# Designing an antibody against a GNAT family acetyltransferase

The target was a GNAT family N-acetyltransferase from Corynebacterium hindlerae.

Target sequence: MLVAQLDDLTPRQVWELLKLRVDVFVVEQHCPYQEIDSIDLTAMHILAYDGPLVGYARVYAEEGVWHLGRLCVGKQARGTGLAQEIMHRALQLCDGPVHLTAQTPLVSWYEAFGFEVSGEEFDWDGIPHTPMRKKFLR

Starting antibody Fv, numbered sequentially along each chain: VH: EVQLVESGGGLVQPGGSLRLSCATSGYTFSDRDMHWMRQAPGKGLEWVAGIDPKSGSTSYADSVKGRFTISVDKSKNTLYLQMNSLRAEDTAVYYCAREGEMFPILYIVEFDVWGQGTLVTVSS VL: DIQMTQSPSSLSASVGDRVTITCRASQDIDYFLNWYQQKPGKAPKLLIYYTRTLESGVPSRFSGSGSGTDYTLTISSLQPEDFATYYCQQFRDSALTFGAGTKVEIK

Every structure and binding change described here came from a computational model judging predicted interfaces, and none was measured.

## CDR-H3 and the light chain's edge

The first design, heavy P104→I + light R52→K, was probably a far weaker binder than the starting antibody, which served as the baseline. In CDR-H3, P104 had nestled among target V24, F25, Q29, C72 and Q103, with its backbone hydrogen-bonded to target V73 and R78. In CDR-L2, R52 had bonded to target S108 and E111. The new complex could not be modelled reliably. Losing proline's rigidity or arginine's reach might have been responsible.

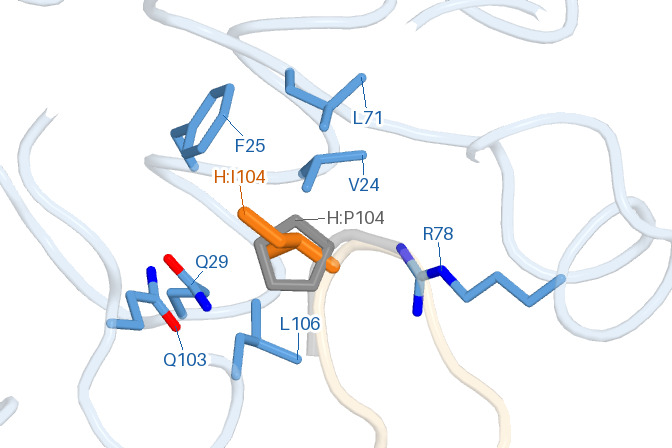
Heavy P104→I near target V24, F25, Q29 and R78, with the old side chain in gray, the new one in orange and target residues in blue. The close-ups each come from a single predicted structure, whose polar contacts are dashed; the text follows the consensus of the predictions, so the two can differ.

## Around target K75

There was reason to expect that heavy D52→E + heavy E110→Y made binding stronger. Position 52, in CDR-H2, kept its salt bridge to target K75, which the longer glutamate may have reached more comfortably. Position 110, in CDR-H3, had no lasting target contact in either form, and light R52 lost its hydrogen bond to target S108. The contacts did not clearly explain the gain, but both substitutions entered the baseline.

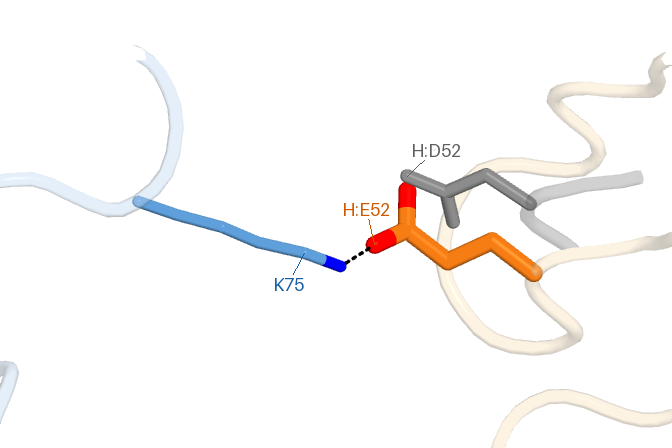
Heavy D52→E beside target K75.

Following heavy D33→P + heavy F103→Y + light Y50→F, predicted binding was reduced. Proline in CDR-H1 removed D33's salt bridge to target K75, and heavy E52 lost its own as well. In CDR-H3, tyrosine kept F103's contacts and added target Q103, while light position 50, in CDR-L2, remained peripheral. Leaving the lysine without its acidic partners seemed the likeliest cost.

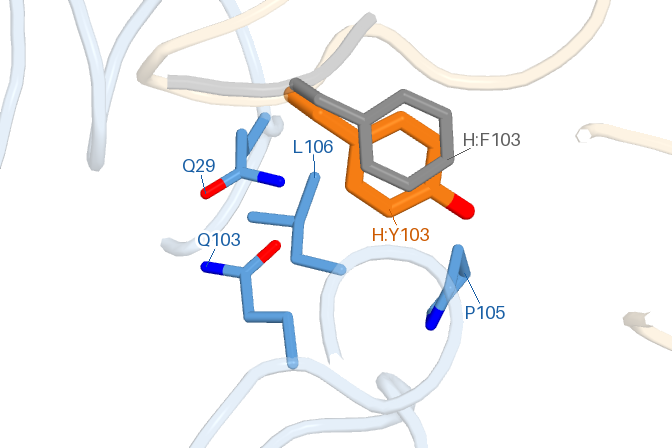
Heavy F103→Y with target Q29, Q103, P105 and L106.

Taken on its own, heavy M102→L appeared to favor binding in the model. Like methionine, leucine at this CDR-H3 position lay against target E28 and K75, with a backbone hydrogen bond to target Q29. Since the partners were unchanged, the benefit may have come from a less flexible side chain fitting the hydrocarbon stems of those charged residues. L102 was carried forward.

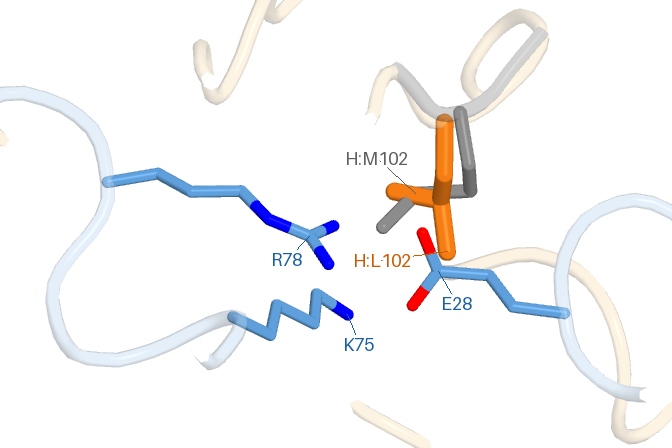
Heavy M102→L with target E28, K75 and R78.

Heavy E52→Y + heavy F103→L + light Y50→T, when placed in the baseline, shifted predicted binding very unfavorably. Tyrosine only grazed target K75, where glutamate had formed a salt bridge. Heavy L103 preserved phenylalanine's contacts, and light T50 settled against target P105. However, heavy P104 slipped from target V24 and Q29, and heavy Y107 from K75. Small contact gains elsewhere apparently could not offset the lost charge pair and disturbed loop.

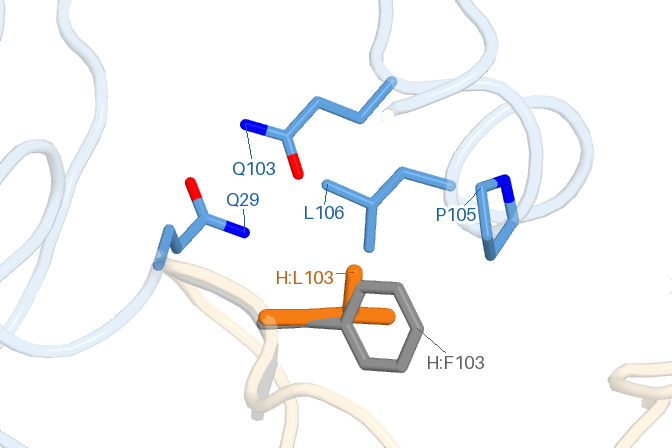
Heavy F103→L with target Q29, Q103, P105 and L106.

## CDR-H3 and the helix from P105 to E111

With heavy E101→K + light Y31→L in place, the model expected the baseline to be outperformed. Neither original residue, in CDR-H3 and CDR-L1 respectively, had held a lasting contact. The new lysine just brushed target I127, and the leucine brushed target S108. Such faint contacts explained little, although reversing a charge might have improved the electrostatics. The pair joined the baseline.

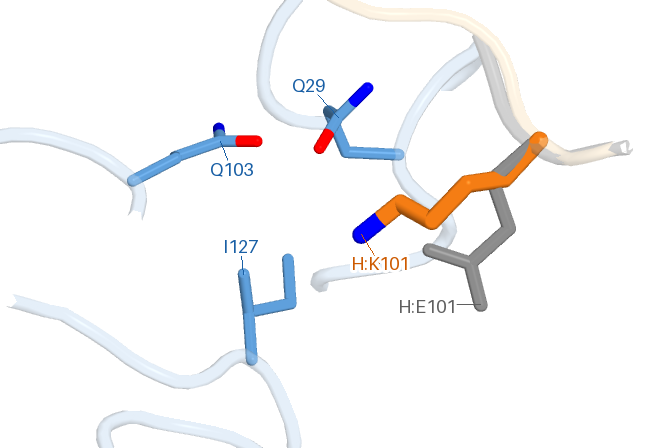
Heavy E101→K with target Q29, Q103 and I127.

Versus that baseline, the heavy K101→S + heavy I105→W design was probably a much weaker binder. I105, in CDR-H3, had occupied a hydrophobic pocket lined by target L71, A83, L106, W109 and Y110. Tryptophan also reached target C72 and V73, but heavy Y107 came away from target K75, and serine gave up the faint touch on target I127. The bulky indole may have crowded the pocket, though removing the lysine could also have mattered.

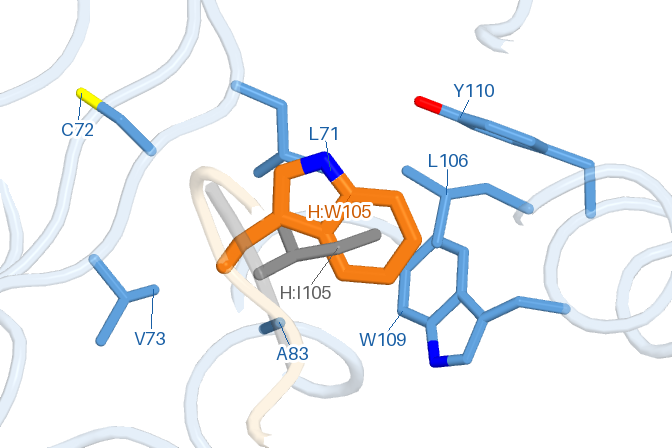
Heavy I105→W among target L71, C72, V73, A83, L106, W109 and Y110.

There was reason to expect that heavy F103→V + light L31→F + light T53→A made binding much weaker. Valine kept the backbone bond to target R78 and the contact with target L106, but no longer reached target P105. Light A53, in CDR-L2, still touched that proline, while light F31 found no stable partner. Heavy D33's salt bridge and some neighboring CDR-H3 packing also disappeared, suggesting that the smaller side chains let the interface shift.

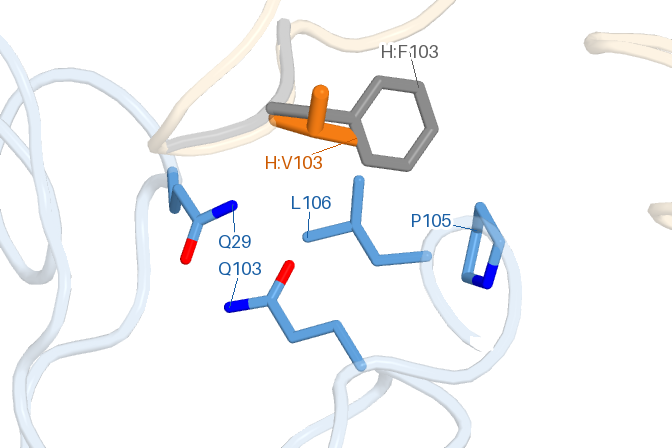
Heavy F103→V with target Q29, Q103, P105 and L106.

Following light Y49→R + light Y50→Q, predicted binding was sharply reduced. Y49, a framework residue next to CDR-L2, had rested against target P105, while Y50 had skimmed target P105, S108 and W109. No dependable arrangement emerged for the new complex. Aromatic rings make good partners for proline, so replacing both with flexible polar side chains plausibly removed a supporting surface.

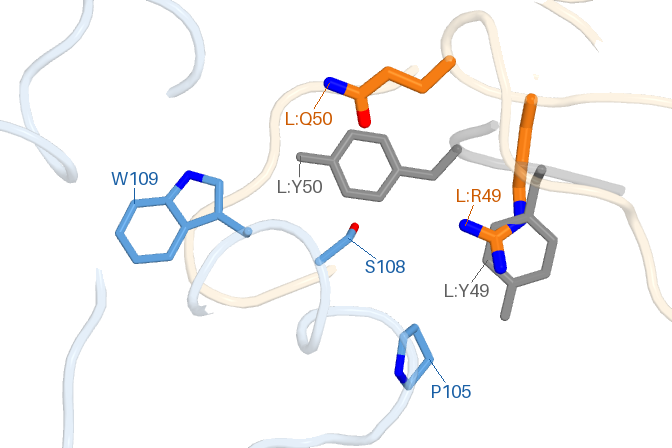
Light Y49→R + light Y50→Q near target P105, S108 and W109.

Taken together, heavy L102→N + heavy L106→H appeared to strongly disfavor binding in the model. Heavy L102 had lain along target E28 and K75, and heavy L106, also in CDR-H3, against target L106 and W109. The modelled complex was too uncertain to read new contacts from. Both substitutions put polar groups where hydrocarbon had done the packing, a likely source of the loss.

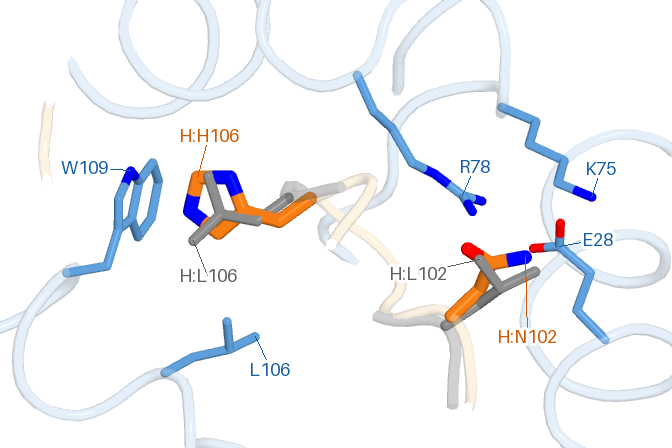
Heavy L102→N + heavy L106→H with target E28, K75, R78, L106 and W109.

## CDR-H1 and the CDR-H3 contacts

Heavy M34→L, when placed in the baseline, left predicted binding about where it was. Neither side chain at this CDR-H1 position engaged the target consistently, so a conservative hydrophobic swap had little to alter. The baseline kept methionine.

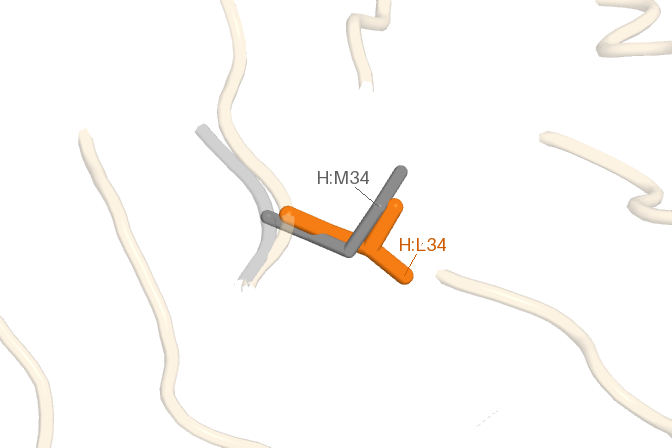
Heavy M34→L, with no target residue close enough to be drawn.

With heavy D33→Q + heavy L102→D + light L31→Y in place, the baseline was expected to be by far the better binder. Neutral glutamine lost D33's salt bridge to target K75. Heavy D102 formed a new one, but also placed its negative charge close to target E28. Light Y31 made no lasting contact, and heavy I105 and Y107 lost some packing. Repulsion from E28 may have undercut the attraction to K75.

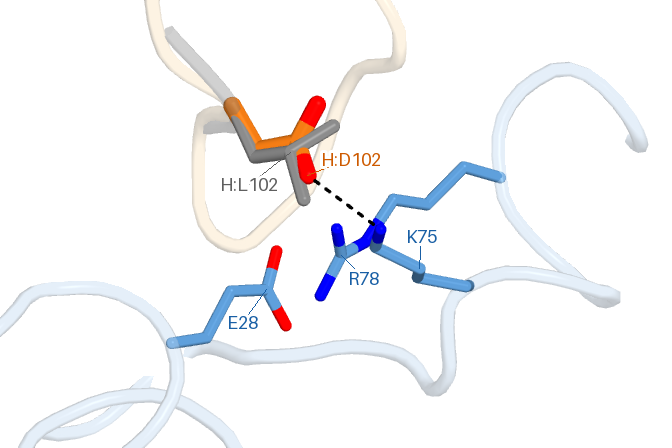
Heavy L102→D with target E28, K75 and R78.

Versus the baseline, the heavy D31→Q + heavy I105→L design was probably the weaker binder. In CDR-H1, glutamine retained aspartate's hydrogen bond to target H30 and added some packing there. Leucine stayed in the hydrophobic pocket but lost target A83. Because leucine and isoleucine are the same size, this hinted that shape mattered, although the two substitutions could not be separated.

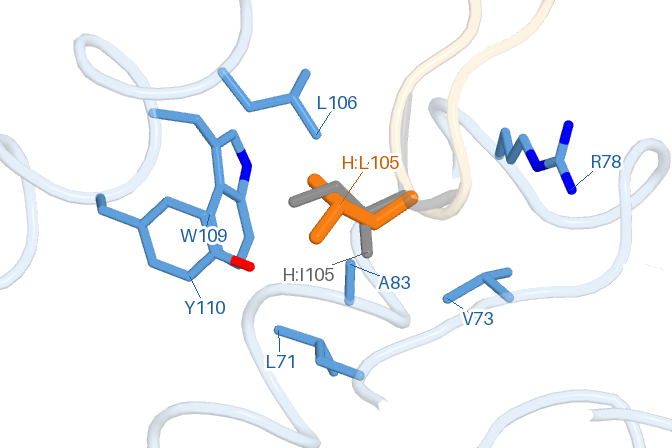
Heavy I105→L with target L71, A83, L106, W109 and Y110.

There was reason to expect that heavy L106→D + light Y49→L made binding far weaker. Aspartate gave up leucine's packing against target L106 and W109, making only glancing contact with target R78, G79, Q84 and W109. Light L49 scarcely reached target P105. Although heavy Y107 gained a contact with target R78, both substitutions loosened the hold on the helix, and a charge probably suited its nonpolar face poorly.

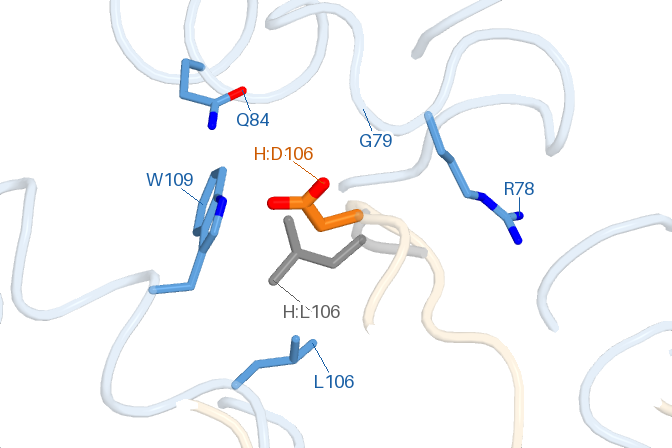
Heavy L106→D with target R78, G79, Q84, L106 and W109.

Following heavy K54→D + heavy I105→F + heavy Y107→R, predicted binding was enhanced. Phenylalanine kept all of isoleucine's pocket contacts and added target C72 and V73. Tryptophan had reached the same residues, so the smaller ring may simply have fitted with less strain. Arginine traded tyrosine's packing against target K75 for a light touch on target R78, and heavy P104 lost target V24.

Position 54, in CDR-H2, stayed out of contact, but nearby heavy E52 gained a hydrogen bond to target Q76. All three substitutions entered the baseline, and none could be credited alone.

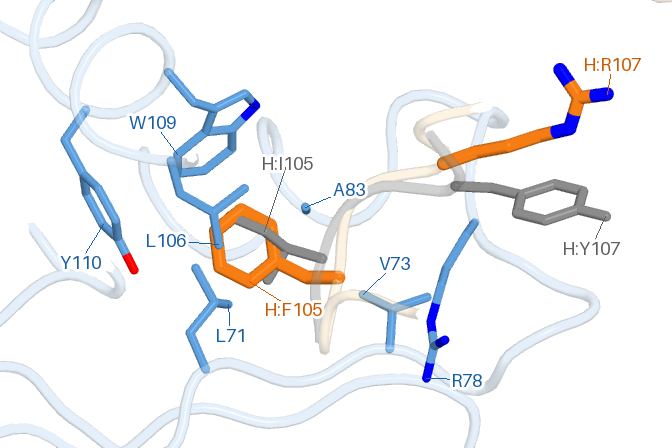
Heavy I105→F + heavy Y107→R with target L71, V73, R78, A83, L106, W109 and Y110.

## The light chain beside P105 and S108

Taken on its own, light Y49→R appeared to disfavor binding in the model. Arginine still lay against target P105, so the loss of a contact was not the explanation. A flat ring probably complemented the proline better than a flexible, charged chain, consistent with the earlier designs that replaced Y49.

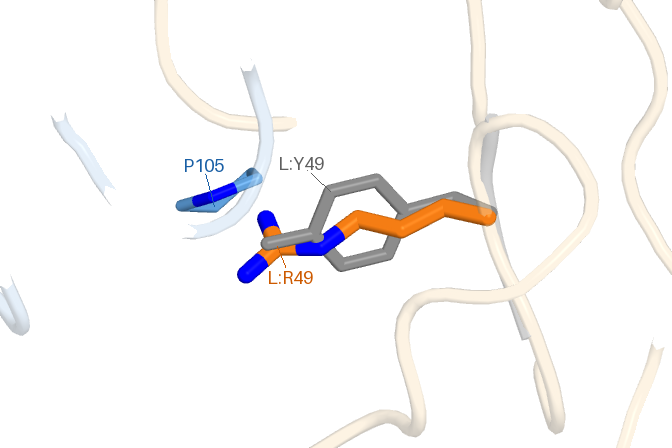
Light Y49→R beside target P105.

Light L31→S, when placed in the baseline, left predicted binding essentially unchanged. Serine lost leucine's faint contact with target S108. Light R52, whose hydrogen bond to S108 had reappeared in the baseline, now merely rested against it. Leucine was retained, though this indifference suggested that its contact had contributed little.

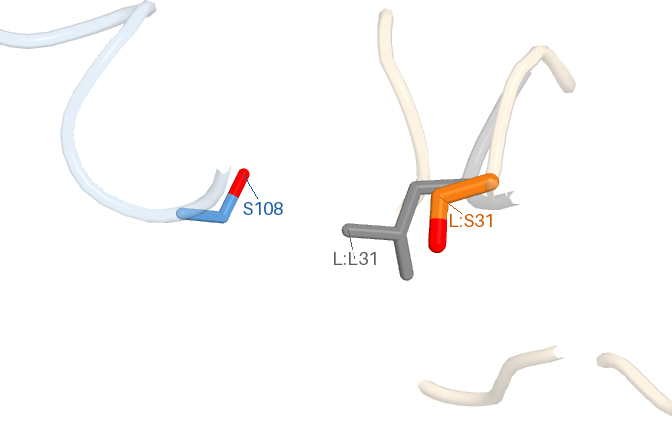
Light L31→S beside target S108.

## The whole interface

The best design carried heavy D52→E + K54→D + E101→K + M102→L + I105→F + Y107→R + E110→Y, together with light Y31→L. It was predicted to bind far better than the starting antibody, with a confidently modelled interface.

Final sequence: VH: EVQLVESGGGLVQPGGSLRLSCATSGYTFSDRDMHWMRQAPGKGLEWVAGIEPDSGSTSYADSVKGRFTISVDKSKNTLYLQMNSLRAEDTAVYYCAREGKLFPFLRIVYFDVWGQGTLVTVSS VL: DIQMTQSPSSLSASVGDRVTITCRASQDIDLFLNWYQQKPGKAPKLLIYYTRTLESGVPSRFSGSGSGTDYTLTISSLQPEDFATYYCQQFRDSALTFGAGTKVEIK

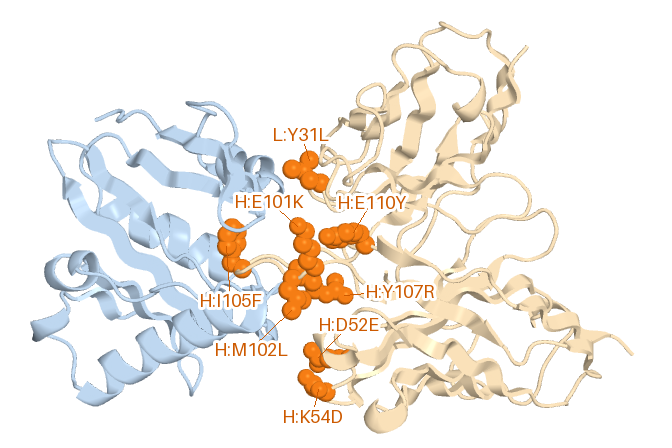
The final complex, with the target in pale blue, the binder in pale orange and side chains that differ from the start as orange spheres.

## What this target wanted

The predictions favored a hydrophobic CDR-H3 core spanning heavy positions 102 to 106. Leucine at 102, beside target E28 and K75, was the only gain traced to a single substitution. The best design also had F103 against target P105 and L106, P104 with backbone bonds to target V73 and R78, F105 in the pocket between target L71 and W109, and heavy L106 against target L106 and W109.

Around that core, the model favored acids at heavy 33 and 52 to pair with target K75, while heavy D31 hydrogen-bonded to target H30. On the light chain, it preferred aromatic Y49 against target P105, with T53 alongside and R52 reaching target S108 and E111. Heavy 34 and light 31 tolerated the single swaps tried.

The predictions argued against stripping K75 of its acidic partners, putting polar or charged residues at heavy 102 or 106, and replacing heavy F103, heavy P104 or light Y49. At heavy 105, designs with tryptophan or leucine fared poorly. Most of this evidence came from combined substitutions, but it suggested that a side chain's shape and charge mattered more than how many target residues it touched.